Student: The target is a GNAT family acetyltransferase: MFTVSTDPARLDVALIHQYLSQQSYWGLGMPLETLERALANSLCFGLYGPDGRQAAFARVVTDRATFAWLCDVFVLPEYQGRGLGKQLVETVMAHPDLLGVRRFMLATLDAHSLYRRFGFQDLPTPERFLEIKKQNPYGVPTGN

The starting minibinder is: GKRFDRLVERLIRLARKNPRLFRKVARFFSRNKDKTPVELVQLFRSRNDEDFSDEAAQMIILMWQIAKALQ

Here is the predicted structure of the unmutated complex.
């Protein structure tokens, strides 16, 4: 039985860092320091197996009132194919602090079908959204 | 195994969406297999800046994961 928890003390920070910095296209090369700051300022969800090992992760940047941004969602490869991504997102969408937000957003390259199940849809007026995006935010990790 | 098949399916979906990019990334990857994902993405970007994108990075990562699963 897999369970989801928002207890920050349960997060396997080394595991999350290893995955995001090495195996996520959006987080390649992310310094541990950057992750630690992000975790401290976000509502974080860990998914844990019966042996207590972390199998998945999601992070919500939110004021718990008006806005939420779902990001850094992953299920470790050895745990994929068991419906754990759906279970994780179900728990995120049911969290009491997130039920009242006026806008709940995410960006995904290839997981649209997962998120559409929970009511996420294409932006009806995408031209209203602007961004400043760094092209290579973690560009040169020189062995440090 | 099931992990290998799932990785391949994900890569195929990306390849079908952008076959030209896939061929460029595949050729690049075949010549650079002994590097980490960070190193691979940085090297690809330095040599192919005009083709660099989130899609290219994801293709590289999937190819790396597939290669590791075969070991």
């Amino acid at each position: 039985m897999f369970t989801v928890s928002t207890d920050p003390a349960r997060l396997d920070v080394a595991l999350i860092h290893q995955y995001l910095s090495q195996q996520s296209y959006w987080g390649l090369g992310m310094p541990l320091e950057t992750l630690e700051r992000a975790l401290a300022n976000s509502l974080c969800f860990g998914l844990y197996g019966p042996d207590g090992r972390q199998a998945a992760f999601a992070r919500v940047v939110t004021d718990r009132a008006t806005f939420a941004w779902l990001c850094d969602v992953f299920v470790l490869p050895e745990y994929q194919g068991r419906g754990l991504g759906k279970q994780l997102v179900e728990t995120v969408m049911a969290h009491p602090d997130l039920l009242g937000v006026r806008r709940f957003m995410l960006a995904t390259l290839d997981a649209h079908s997962l998120y559409r199940r929970f009511g996420f849809q294409d932006l009806p007026t995408p031209e209203r959204f602007l961004e400043i995006k760094k092209q290579n935010p973690y560009g040169v990790p020189t062995g440090n | 195994g099931k992990r290998f098949d799932r990785l391949v399916e994900r890569l195929i979906r990306l390849a079908r969406k952008n076959p030209r990019l896939f061929r460029k990334v595949a050729r690049f990857f075949s010549r650079n297999k002994d590097k980490t994902p960070v190193e691979l993405v940085q090297l690809f970007r330095s040599r192919n800046d005009e083709d660099f994108s989130d899609e290219a990075a994801q293709m590289i990562i999937l190819m790396w994961q597939i290669a590791k699963a075969l070991q």

Where do they meet?

Tutor: Binder helices 3 and 4 lie against target Q22, Q23, Y25, L28, L109 and loop residues from K133 onward. Helix 1 reaches target P77, G81 and D110. Every structure and binding effect here is computed, a judgment from a modelled interface rather than a measurement.

Student: Each candidate is compared with the parent, the best binder so far. Is R6F+Q42R harmful or helpful?

Tutor: Neither, the predictions suggest. In helix 1, F6 adds packing against target Q80. In helix 3, R42 still touches target P141 but loses glutamine's hydrogen bond to the G139 backbone. The parent stays.

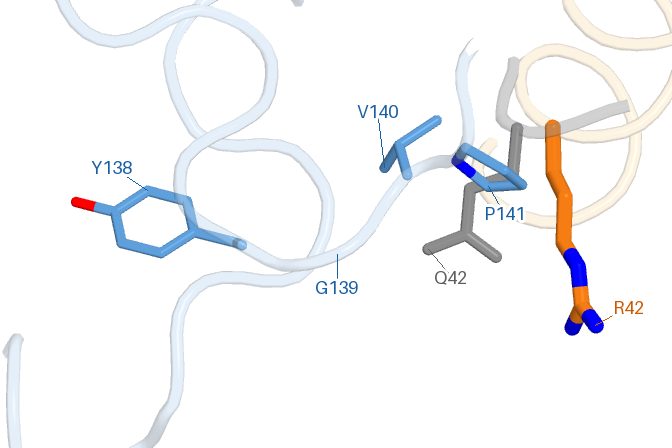
Q42R near target G139 and P141, with the old side chain gray, the new one orange and target residues blue. These views use one predicted model apiece and draw its polar contacts as dashes; only those that persist from model to model count as bonds in the text.

Student: How does A57L look for binding?

Tutor: Poor; predicted binding deteriorates, so it is dropped. Alanine in helix 4 rests against target Y25. Leucine may crowd that spot, but the candidate has no reliable pose to confirm this.

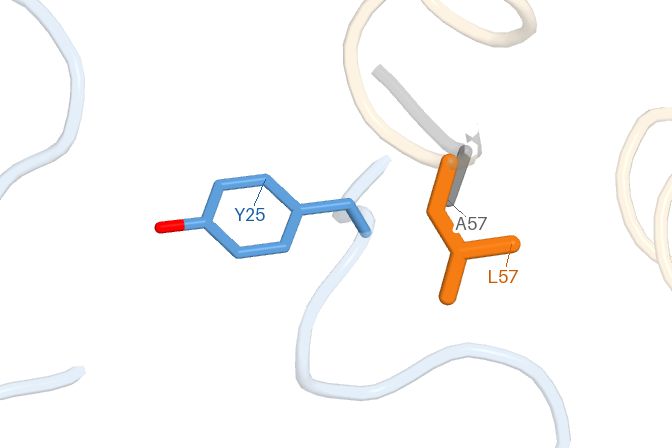
A57L beside target Y25.

Student: Does V41A+R45F enhance binding?

Tutor: No, predicted binding is about unaltered, and the parent stays. Shortened to alanine, binder position 41 only grazes target L28. F45 gives up arginine's contacts with target Q135 and N136. New contacts elsewhere, including binder L14 against target L109, may compensate.

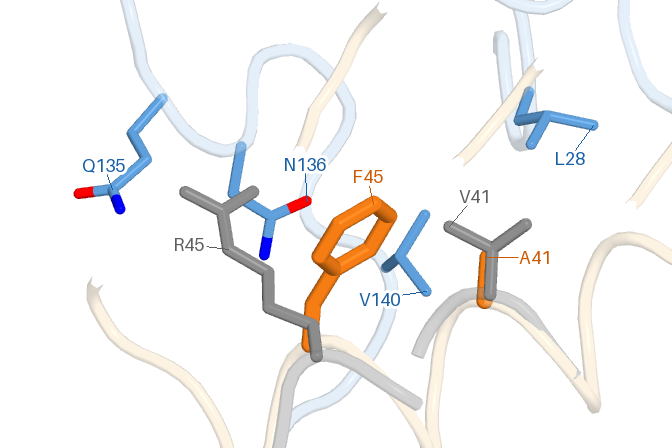
V41A+R45F with target L28, Q135 and N136.

Student: Would A57V tighten or loosen the grip?

Tutor: Neither, by prediction, so alanine remains. Valine keeps the contact with target Y25, and seems to fit more easily than the larger leucine.

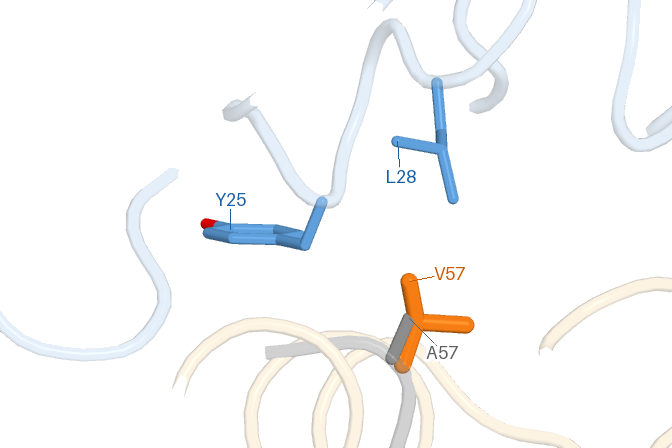
A57V near target Y25 and L28.

Student: Rate Q42S+F52W for binding.

Tutor: Most likely neutral in the model, so neither is kept. S42 hydrogen-bonds to the target backbone at P141 instead of G139, a similar bond in a new place. Binder loop position 52 makes no lasting contact with either ring.

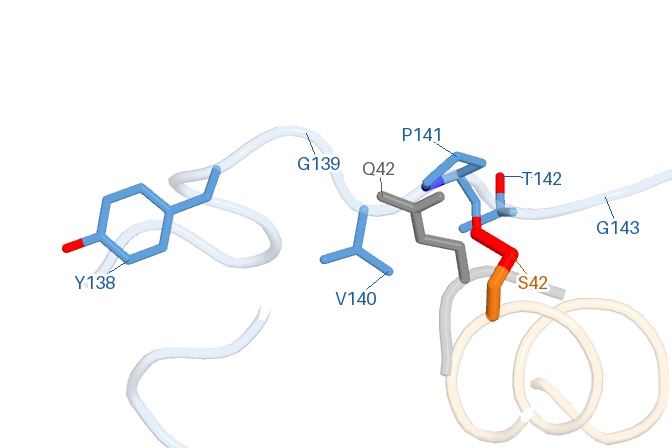
Q42S beside target G139 and P141.

Student: Is R6Q+K17M worth pursuing?

Tutor: Not for binding, which is predicted to be about unchanged. Q6 trades packing on target G81 for a hydrogen bond to its backbone, while M17 loses lysine's faint touch on target L109. The parent stays.

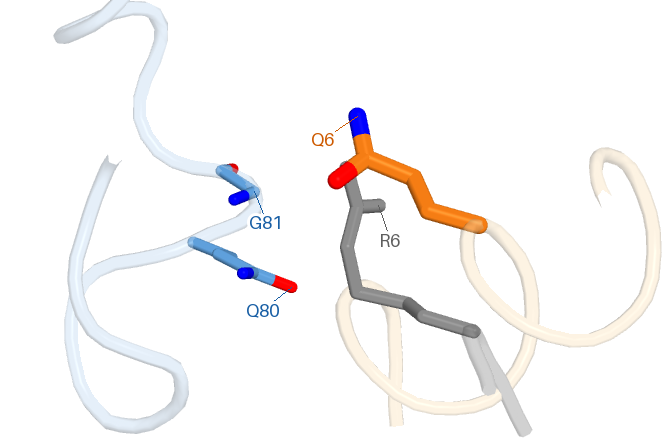
R6Q near target Q80 and G81.

Student: Is R3Y+Q58Y harmful or helpful?

Tutor: Helpful, according to the predictions, and this becomes the parent. Y3 extends helix 1's packing from target P77 to Q80. Y58 keeps glutamine's contacts with target Y25 and L109, and both touches and hydrogen-bonds to D110. Broad rings plausibly cover these surfaces better, although binder R10 loses its salt bridge to D110. Neither replacement can be credited alone.

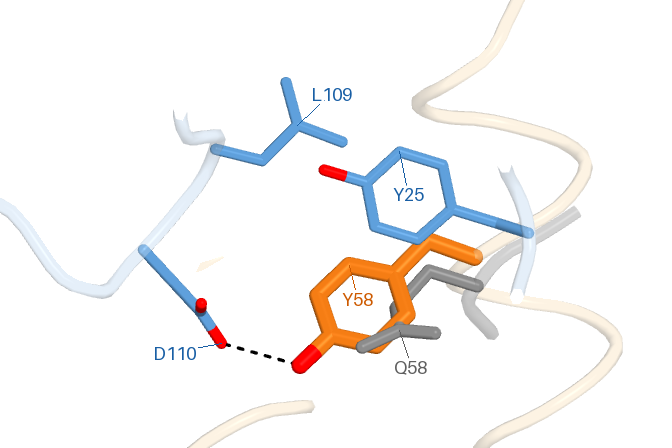
Q58Y among target Y25, L109 and D110.

Student: How does R45F+S46E look?

Tutor: Unremarkable, with predicted binding about level, so the parent stays. F45 again abandons target Q135 and N136, and neighbouring E46 only brushes target T142. The arginine's contacts seem dispensable.

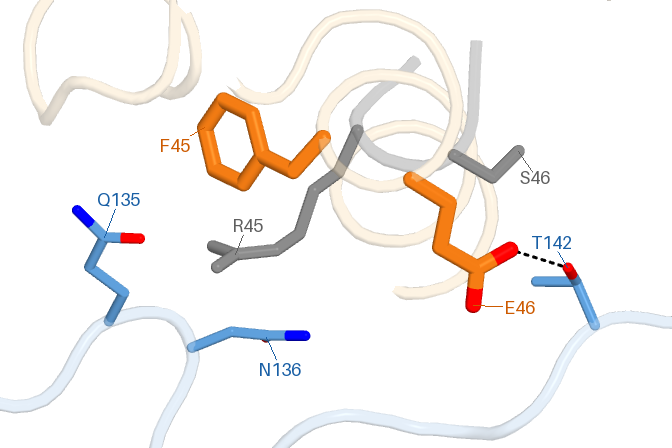
R45F+S46E with target Q135, N136 and T142.

Student: Does A57E+Y58F enhance binding?

Tutor: No, it is predicted to reduce binding and is discarded. F58 keeps the ring's packing but lacks the hydroxyl that bonds to target D110. E57, like the parent's alanine, scarcely meets target Y25. It may also bury an unpaired charge, but either replacement could be responsible.

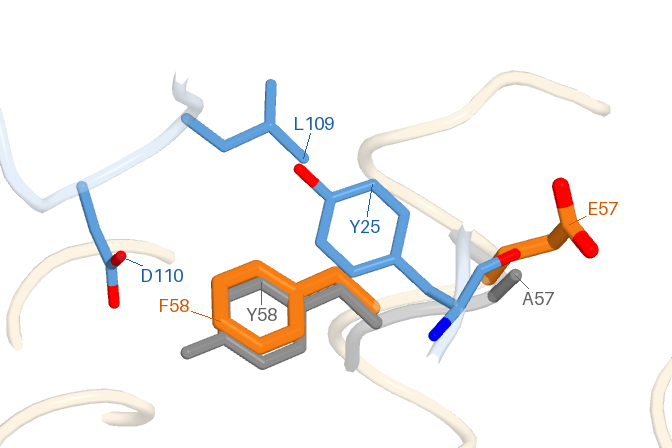
A57E+Y58F near target Y25, L109 and D110.

Student: Would R6W+Q65S tighten or loosen the grip?

Tutor: Loosen it, the model suggests, so the parent stays. W6 packs against and hydrogen-bonds to target Q80, which arginine only skims. But S65 in helix 4 loses glutamine's hydrogen bond to target Q23, perhaps because serine is too short. That loss may outweigh the gain.

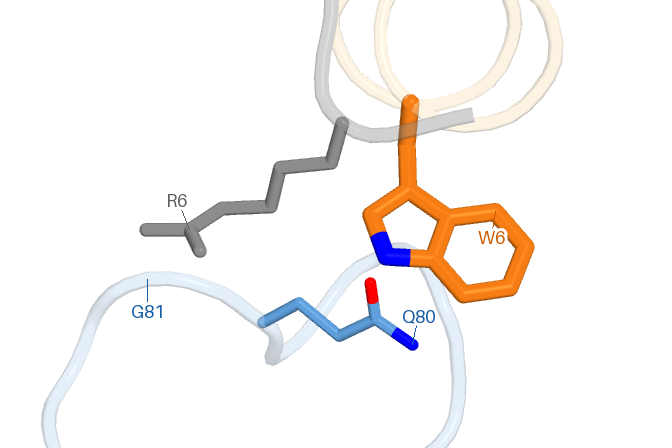
R6W beside target Q80 and G81.

Student: Rate V38Y+Y58F.

Tutor: Most likely beneficial, as computed, and it is the new parent. Y38 in helix 3 keeps valine's contact with target L28, adds G29 and hydrogen-bonds to the backbone of the target's own Y138. F58 retains its packing without the hydrogen bond, and binder R10 regains its salt bridge to target D110. Since Y58F also appears in a weaker candidate, the longer reach at 38 is the likelier source of the gain.

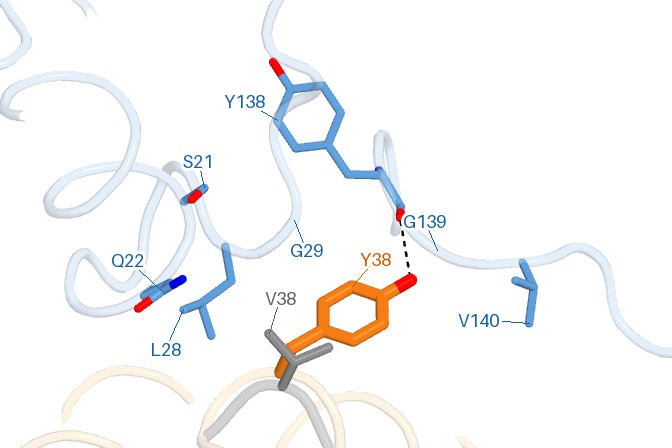
V38Y with target L28, G29 and Y138.

Student: Is A57L+Q65E worth pursuing?

Tutor: No, it is predicted to bind worse. L57 hardly touches target Y25 despite its bulk, and E65 loses the hydrogen bond to target Q23, perhaps because glutamate cannot donate one. Leucine is already unfavourable alone, so the glutamate's share is unclear. The parent stays.

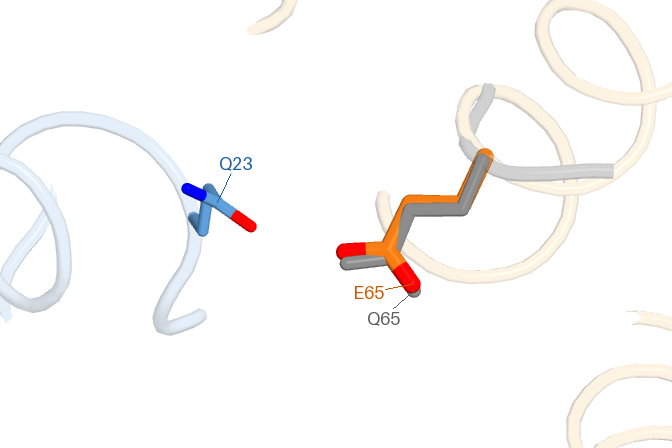
Q65E near target Q23.

Student: Is Y38R+F58L harmful or helpful?

Tutor: Harmful, by prediction, and both are dropped. R38 preserves the bond to the target Y138 backbone but loses packing on L28. L58 still meets target Y25 and L109, but not D110. This suggests that ring surface matters at one or both positions.

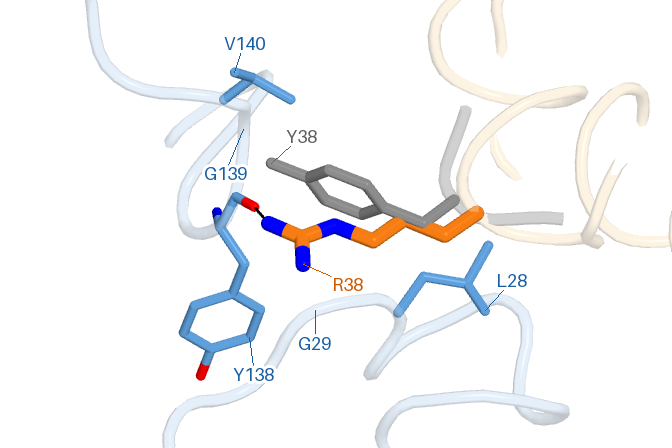
Y38R with target L28, G29 and Y138.

Student: How does S46E+I61V look?

Tutor: Promising: predicted binding improves, and both carry forward. E46 packs against target T142, where serine has no stable contact. V61 in helix 4 keeps target Y25 but gives up Q23, S24 and L28. The contacts don't readily explain the gain. S46E is also in an earlier neutral pair, so valine may let the helix settle better, but that is conjecture.

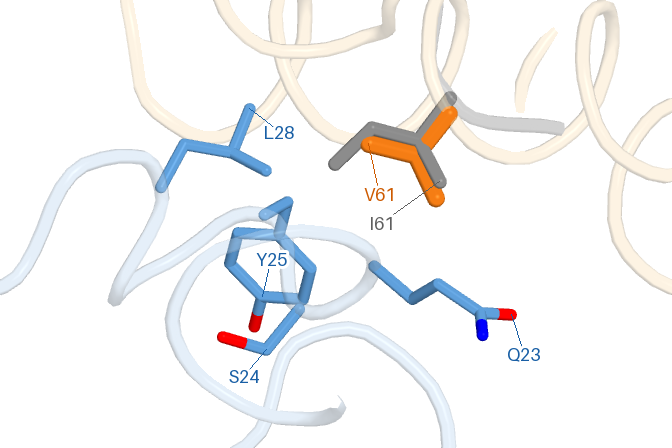
I61V among target Q23, S24, Y25 and L28.

Student: Does A57K enhance binding?

Tutor: Yes, it is predicted to, and it becomes the parent. Lysine packs against target Y25, which alanine only grazes, and hydrogen-bonds to the Q135 backbone. Binder F52 also gains contact with target Q135 and N136. The gain comes despite the like charge of target K133 nearby. Unlike branched leucine and valine or acidic glutamate, lysine can presumably slide along the ring and offer a donor beyond it.

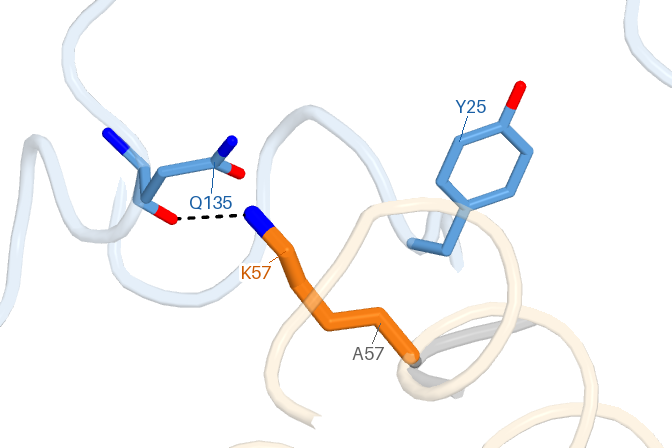
A57K with target Y25 and Q135.

Student: Would Y38D+R45H tighten or loosen the grip?

Tutor: Loosen it greatly, by prediction, so it is rejected. The candidate has no dependable pose. In the parent, Y38 spans target L28, G29 and Y138, while R45 touches target N136. Short, charged aspartate seems a poor substitute for that ring. Since position 45 tolerates phenylalanine, Y38D is the stronger suspect, though it is not isolated.

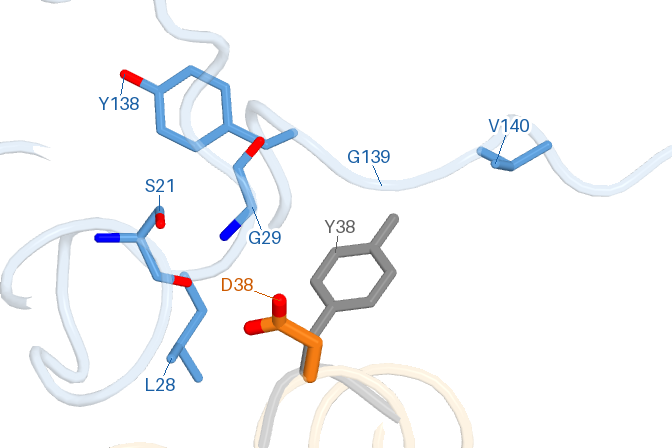
Y38D laid onto the parent's pose, near target L28, G29 and Y138.

Student: Which design is best overall?

Tutor: The one carrying R3Y+V38Y+S46E+A57K+Q58F+I61V, with a confidently modelled interface and far better predicted binding than the start: GKYFDRLVERLIRLARKNPRLFRKVARFFSRNKDKTPYELVQLFRERNDEDFSDEAKFMIVLMWQIAKALQ

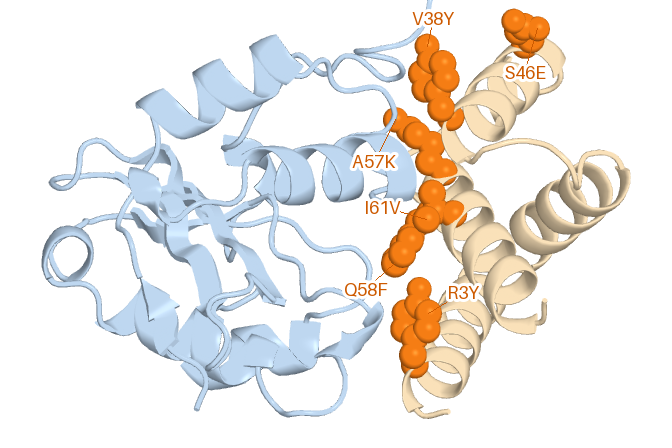
The final complex, with the target pale blue, the binder pale orange and side chains that differ from the start as orange spheres.

Student: What does this target want from a binder?

Tutor: The predictions favor surrounding target Y25 with binder D54, K57, F58 and V61. Position 57 does best with lysine's flexible chain and donor tip, 58 suits an aromatic ring reaching target L109 and D110, and 61 needs only a compact hydrophobe.

They also favor tyrosine at binder 38, joining P37 and V41 around target L28 while bonding to the Y138 backbone. Binder Y3 covers target P77 and Q80, and salt bridges link binder D54 to target K133 and binder R10 to target D110.

Avoid leucine at binder 57. The evidence from paired replacements also cautions against glutamate there, charged residues at 38, leucine at 58, and serine or glutamate at 65. The replacements tried at 6, 42 and 45 bring no predicted gain, even when they add a contact.